Student: The target is an OB-fold protein from Klebsiella: LRMNMMISYQELVRTFPSSLSEFSAQEIFDAYSANTVAADKQFKGKWLIISGKVGDINTDITNSAYVAFSVDDSFNSPQASFIESEEDKLANLRQGQYVKAICIGNGDIAKTPMLKNCTLVE

The starting nanobody, numbered sequentially along its chain, is: QVQLVESGGGLVQAGGSLRLSCAASGRTSSLAAMGWFRQAPGKEREFVAAITLSRGSTYYADSVKGRFTISRDNAKNTVYLQMNSLKPEDTAVYYCAASQNRFQLYLEGKYAYWGQGTQVTVSS

Structure prediction before any mutation:
Amino acid sequence: LRMNMMISYQELVRTFPSSLSEFSAQEIFDAYSANTVAADKQFKGKWLIISGKVGDINTDITNSAYVAFSVDDSFNSPQASFIESEEDKLANLRQGQYVKAICIGNGDIAKTPMLKNCTLVE
Amino acid sequence: QVQLVESGGGLVQAGGSLRLSCAASGRTSSLAAMGWFRQAPGKEREFVAAITLSRGSTYYADSVKGRFTISRDNAKNTVYLQMNSLKPEDTAVYYCAASQNRFQLYLEGKYAYWGQGTQVTVSS
């Protein structure tokens, strides 16, 4: 049910991307830096578009790919975890490239904003 | 904890070919990619080619596309760089490198392990 709903919602958003709220990586960082409880109410569990410059691309301990977005003078760059089928697209991204991704907010780890189930907006 | 040993360098005439090998040993199970960088005298070290060890995806610098081919033998923990149509500007020390990351493989900072380098000299 939830997996099917997420697939359908992502297909709908590809058709009508203006239906999702869009935030820059800097805005999401600023919100979590200011107040993680308030930021969770705004982002956690919600589909959104995050935009920003690609910083680092790494894998977590489960071998899942994530993008860390560049933010000004921050050690807490937002981390967006991508679905496996997007990995080939991530391999083609360059550091500093501006991108948009459809993600679900996933709270924070020590004020580092986390996002999951991400797909690139083409 | 990972050692890389290059071989196959040497002197070759322009238009010729050369094949470099890089054997990895030690704790290689953590590696996700291997690649080649080169450094000419007085220049910064630059990316040449990389290959991911799981899927075998390949990446090349623009200056070598169509002339160089990177390949792997996972059973031997070895990667190869076949260099064809060599030019004098390909003259450099070629370094093998290994990464625990499969992304942004053109970035030198992604590679934790480096070989000693092997000299390639292309005469005109």

Tutor: Every structure and outcome here reflects a computed prediction of the interface, not a laboratory measurement.

Student: What do S54R and Y106K do to the nanobody?

Tutor: They are expected to reduce affinity sharply. Tyr106, in the binder's CDR3, rests against target Arg94 and hydrogen-bonds to the backbone of target Gln95. Lysine keeps neither contact, perhaps because its positive charge is unwelcome near arginine. Binder position 54 has no stable contact either way. The starting design remains our template, the best so far.

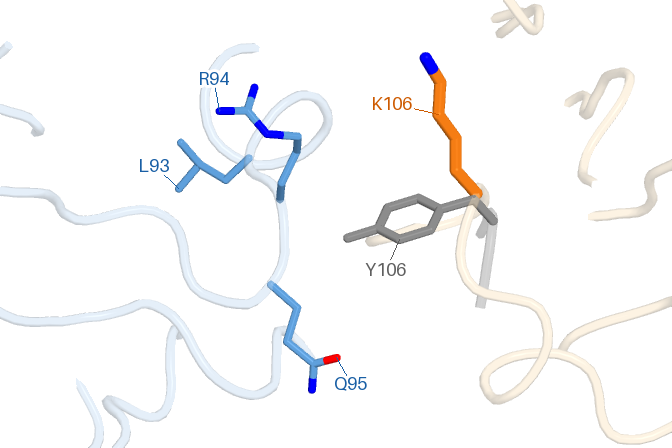
Y106K near target Leu93, Arg94 and Gln95, with the old side chain gray, the new one orange and target residues blue. Throughout, dashed lines are the polar contacts of just the one model drawn; the text goes by what most predictions agree on, which may be fewer bonds.

Student: What about Q104L with Y106P?

Tutor: The modelled interaction gets weaker. Leu104 gives up glutamine's hydrogen bonds to the target backbone at Gly55 and Ile57, though it reaches Leu93 and Arg94 and forms a backbone bond with Ala91. Pro106 loses tyrosine's contacts and only grazes the target. Either loss could matter.

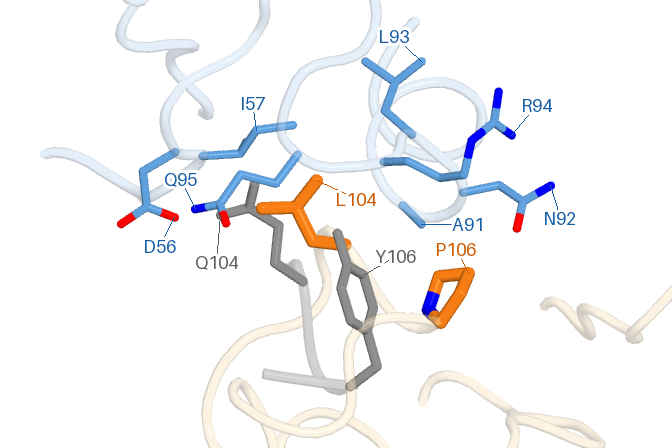
Q104L and Y106P beside target Asp56, Ile57 and Ala91 through Gln95.

Student: And R55P with Y106F?

Tutor: The predicted effect is strongly negative. The template's Arg55, in CDR2, forms a salt bridge with target Asp88. Proline cannot do that, and phenylalanine lacks Tyr106's hydroxyl. This design has no reliable placement on the target, so those explanations are tentative.

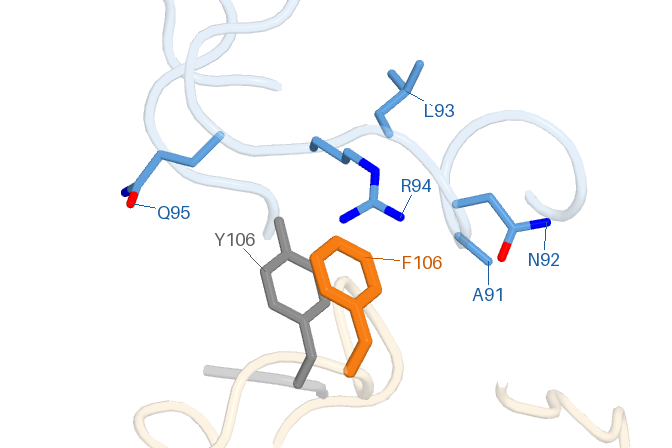
Y106F beside target Ala91 through Gln95.

Student: How do L107Y and K110R fare?

Tutor: They are expected to reduce affinity. Tyr107 gains a hydrogen bond to the backbone of target Gln95, but binder Tyr106 loses its own. Arg110 keeps lysine's salt bridge to target Asp56 while dropping its bonds to Ile57 and Asn58, so preserving charge may not be enough.

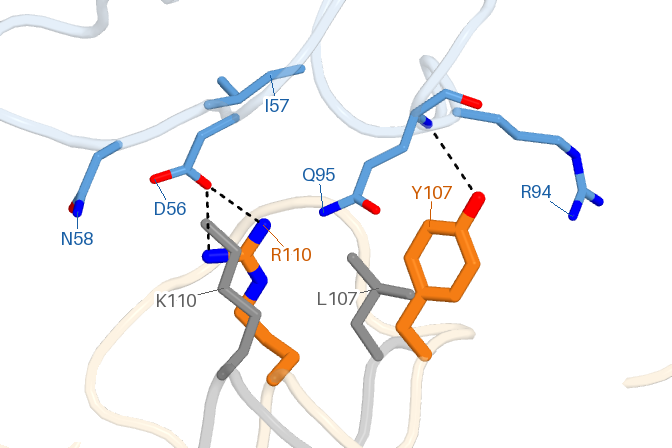
K110R and L107Y with target Asp56, Ile57, Asn58, Arg94 and Gln95.

Student: What happens with F103M and Q104Y?

Tutor: The modelled interaction gets much weaker, with no trustworthy bound arrangement. The template's Phe103 sits on a hydrophobic target patch of Ile57, Ala65, Leu90 and Ala91. Methionine may fill it less well, and tyrosine may be too bulky where Gln104 meets the target backbone.

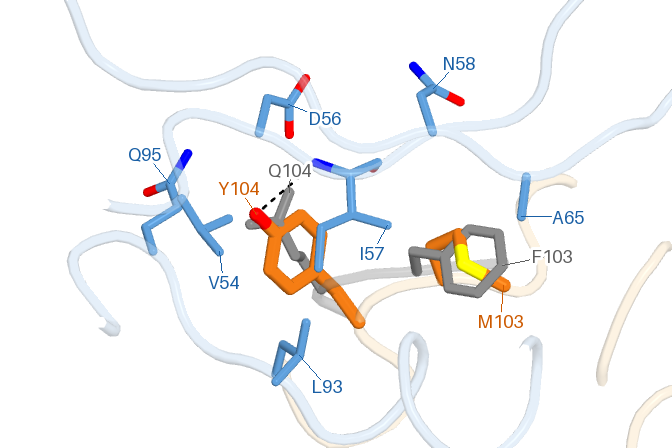
F103M and Q104Y near target Asp56, Ile57, Ala65 and Leu93.

Student: And R102G with F103I?

Tutor: The predicted effect is strongly negative, and the binding geometry is uncertain. Glycine removes Arg102's salt bridge to target Glu87 and its hydrogen bonds to target Asn63, while isoleucine replaces the neighboring aromatic ring. Plausibly, two anchors go at once.

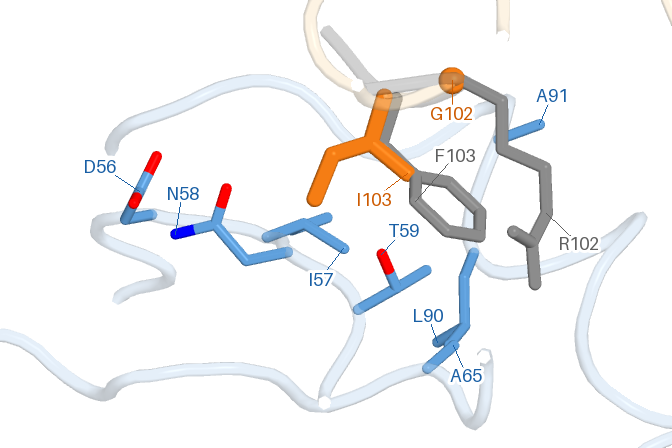
F103I and R102G laid onto the template's pose, near target Ile57, Ala65, Leu90 and Ala91.

Student: What about Q104G and Y106G?

Tutor: Expected affinity falls steeply, and no dependable complex emerges. The side chains that met the target around Ile57 and Arg94 are gone, and two glycines may also loosen the loop.

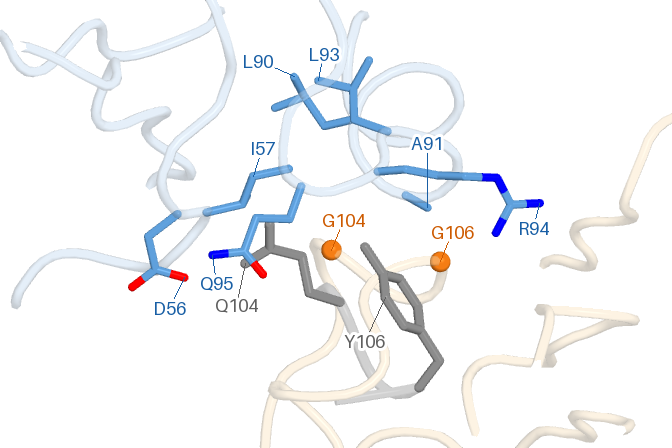
Q104G and Y106G near target Asp56, Ile57, Arg94 and Gln95.

Student: How about Y59F with Q104L?

Tutor: This pair is expected to enhance affinity. In CDR2, Phe59 settles against target Ala91, which tyrosine only brushed. Leu104 trades glutamine's hydrogen bonds for wider contact, lying against target Asp56, Ile57, Arg94 and Gln95. Better nonpolar fit may explain the gain, though neither change is isolated. Both enter the template.

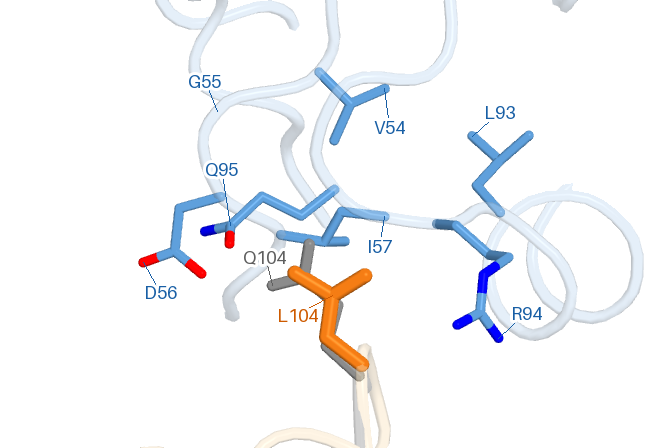
Q104L among target Val54 through Ile57 and Leu93 through Gln95.

Student: On that template, what do S54R and Y106P do?

Tutor: The modelled interaction gets far weaker. Pro106 lies against target Asn92 and Arg94 but lacks tyrosine's bond to Gln95, and binder Lys110 loses its bond to target Ile57. Arg54 finds no steady partner. Binder Ser57 and Phe59 gain contacts, so the size of the drop is hard to explain.

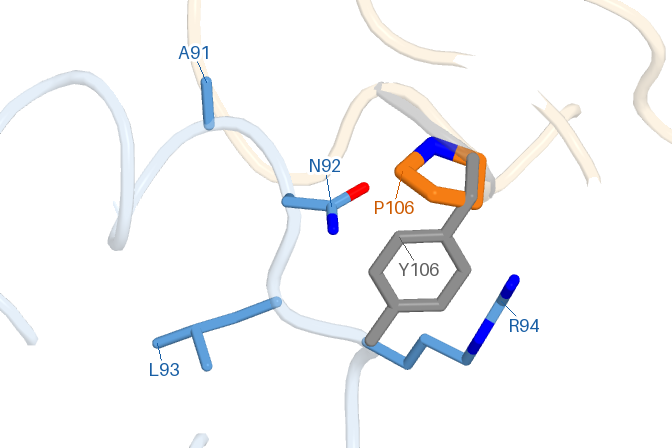
Y106P near target Ala91 through Arg94, with the old binder laid onto the new pose.

Student: And S54R with L107S?

Tutor: The predicted effect is negative. Leu107 leans on target Gln95, whereas the smaller serine hardly reaches it. Binder Tyr106 and Lys110 also lose their bonds to the target backbone, which may contribute. Arg54 again makes no lasting contact.

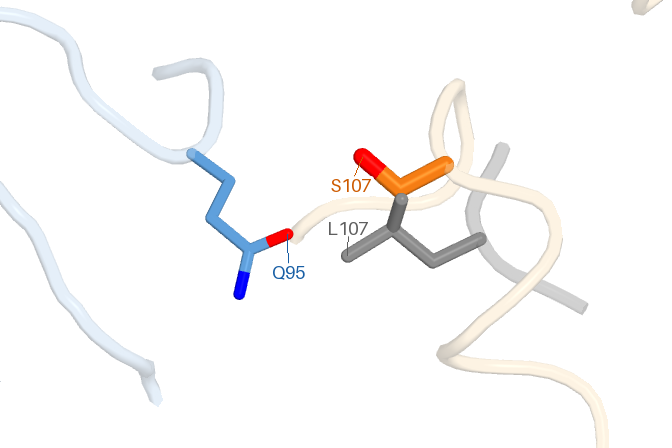
L107S beside target Gln95.

Student: What about A32S with Y106P?

Tutor: They are expected to reduce affinity greatly. Binder position 32, in CDR1, has no stable contact before or after. Pro106 meets target Asn92 instead of Arg94 and Gln95, and binder Lys110 loses its bond to target Ile57. New CDR2 contacts apparently do not compensate.

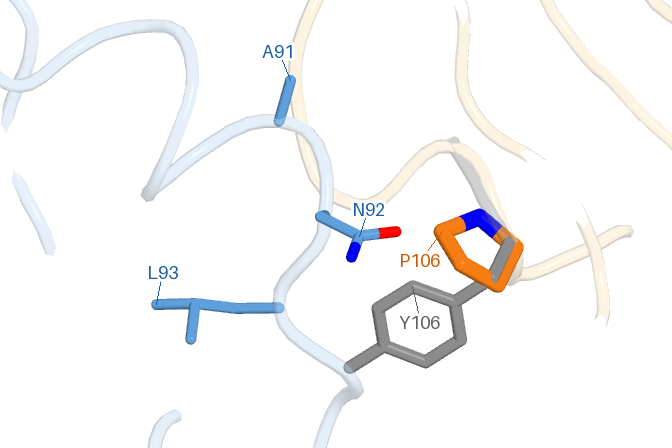
Y106P near target Ala91, Asn92 and Leu93, with the old binder laid onto the new pose.

Student: And Y106P with L107S?

Tutor: The modelled interaction gets stronger. Pro106 touches target Asn92 and Arg94, with a hydrogen bond from its backbone to the latter. Ser107 takes over the bond to the target's Gln95 backbone that Tyr106 supplied. Binder Ser57 and Phe59 gain contacts with target Asp88, although Lys110 loses its bond to target Ile57. Each change loses with other partners, which suggests that these two complement each other. Both join the template.

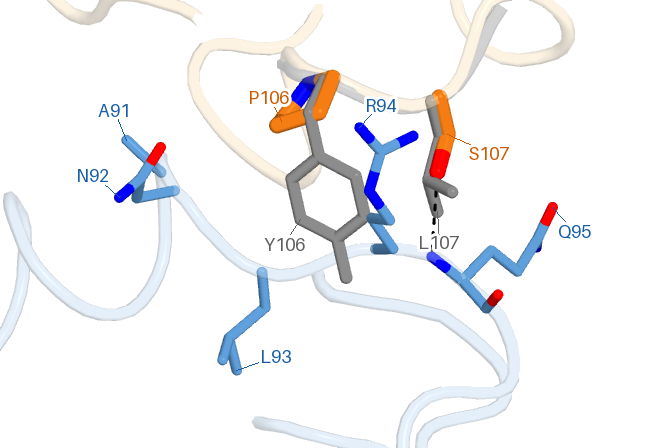
Y106P and L107S along target Ala91 through Gln95, with the old binder laid onto the new pose.

Student: What do L104G and L105D do?

Tutor: The predicted effect is strongly negative, with no convincing docked structure. The template's Leu104 nestles among target residues including Val54, Ile57 and Leu93, Leu105 rests on target Ala91, and both make backbone bonds to the target helix. Glycine and charged aspartate probably undo that hydrophobic fit.

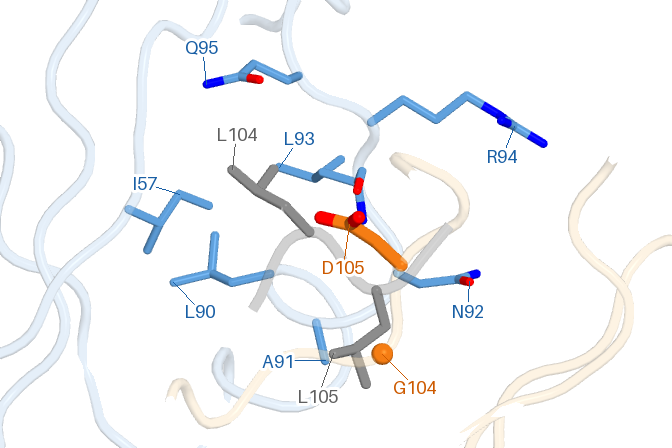
L104G and L105D laid onto the template's pose, near target Ile57 and Leu90 through Gln95.

Student: How do F59Y and S107D fare?

Tutor: They are expected to reduce affinity. Tyr59 hydrogen-bonds to target Asp88 where phenylalanine simply rested against it. Asp107 keeps the bond to target Gln95 and adds contact with Arg94. These contacts do not explain the loss.

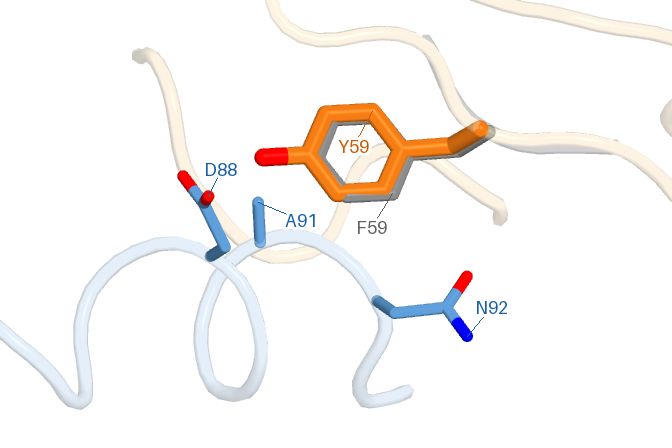
F59Y with target Asp88, Ala91 and Asn92.

Student: What about R55H and S57E?

Tutor: The modelled interaction gets much weaker. Ser57 hydrogen-bonds to target Asp88, whereas glutamate puts a negative charge beside it, probably causing repulsion. His55 loses arginine's faint contact with target Glu84 and Asp88, and binder Arg102 loses its bonds to target Asn63.

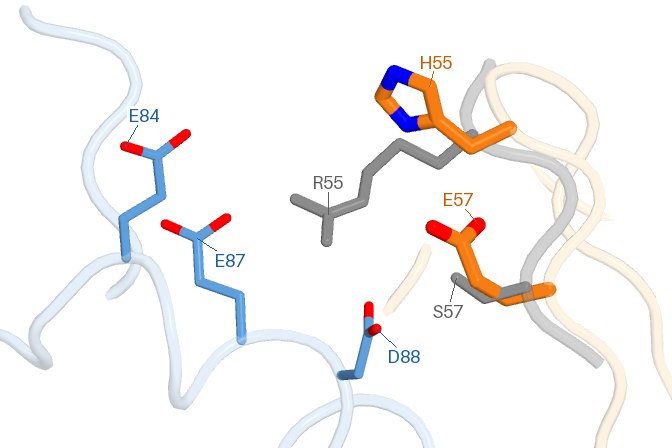
S57E and R55H near target Glu84, Glu87 and Asp88.

Student: And F59Y with L104Q?

Tutor: The predicted effect is negative. Gln104 regains its bonds to the target backbone at Gly55 and Ile57 but loses leucine's contact with Val54, Asp56 and Arg94. Tyr59 bonds to target Asp88 while binder Ser57 stops doing so. The less polar pair again seems to fit better.

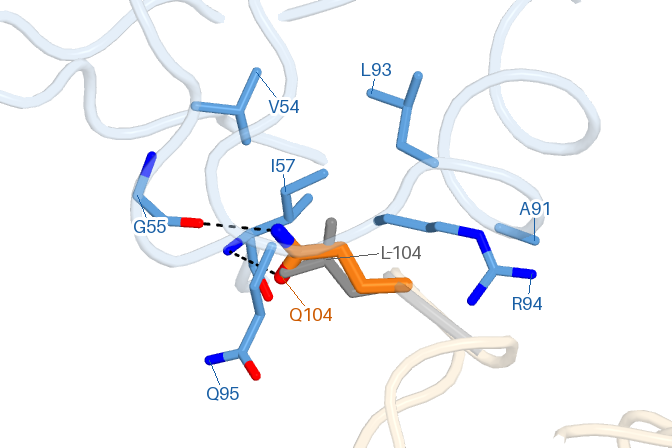
L104Q among target Val54, Gly55, Ile57, Leu93 and Gln95.

Student: What happens with R102W and S107E?

Tutor: Expected affinity drops sharply. Trp102 covers target Ala65, Glu87, Leu90 and Ala91 but forfeits arginine's salt bridge and hydrogen bonds. Binder Asn101 also loses its bonds to target Ile57 and Asn58. Glu107 keeps the bond to target Gln95, so tryptophan looks the likelier cause, though it is not tested alone.

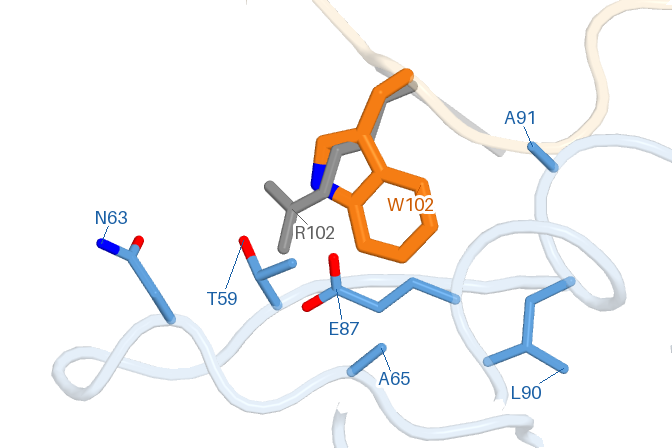
R102W near target Asn63, Ala65, Glu87, Leu90 and Ala91.

Student: Which design comes out best overall?

Tutor: The template carrying Y59F, Q104L, Y106P and L107S, which has a confidently modelled interface and is predicted to bind far better than the start: QVQLVESGGGLVQAGGSLRLSCAASGRTSSLAAMGWFRQAPGKEREFVAAITLSRGSTFYADSVKGRFTISRDNAKNTVYLQMNSLKPEDTAVYYCAASQNRFLLPSEGKYAYWGQGTQVTVSS

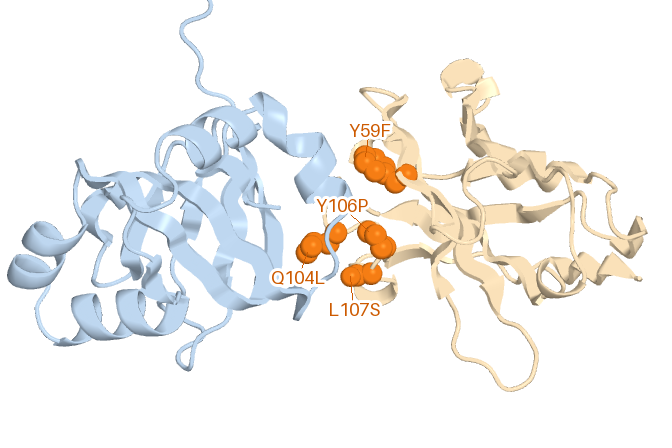
The final complex, with the target pale blue, the binder pale orange and side chains that differ from the start as orange spheres.

Student: What does this target want from a binder?

Tutor: The predictions favor a CDR3 with a hydrophobic center and polar edges. Binder Phe103, Leu104 and Leu105 cover the target surface around Ile57, Leu90, Ala91 and Leu93. Around them, binder Asn101 bonds to target Ile57 and Asn58, while Arg102 and Lys110 pair with target Glu87 and Asp56, respectively. Binder Pro106 is favored together with Ser107, which keeps a bond to target Gln95. In CDR2, small, polar Ser57 and nonpolar Phe59 suit the target helix from Asp88 to Asn92.

The predictions disfavor glycines in the contacting stretch of CDR3, negative charge beside target Asp88, and replacing binder Arg102 or Phe103. Because every change comes paired with another, these preferences at single positions remain inferences.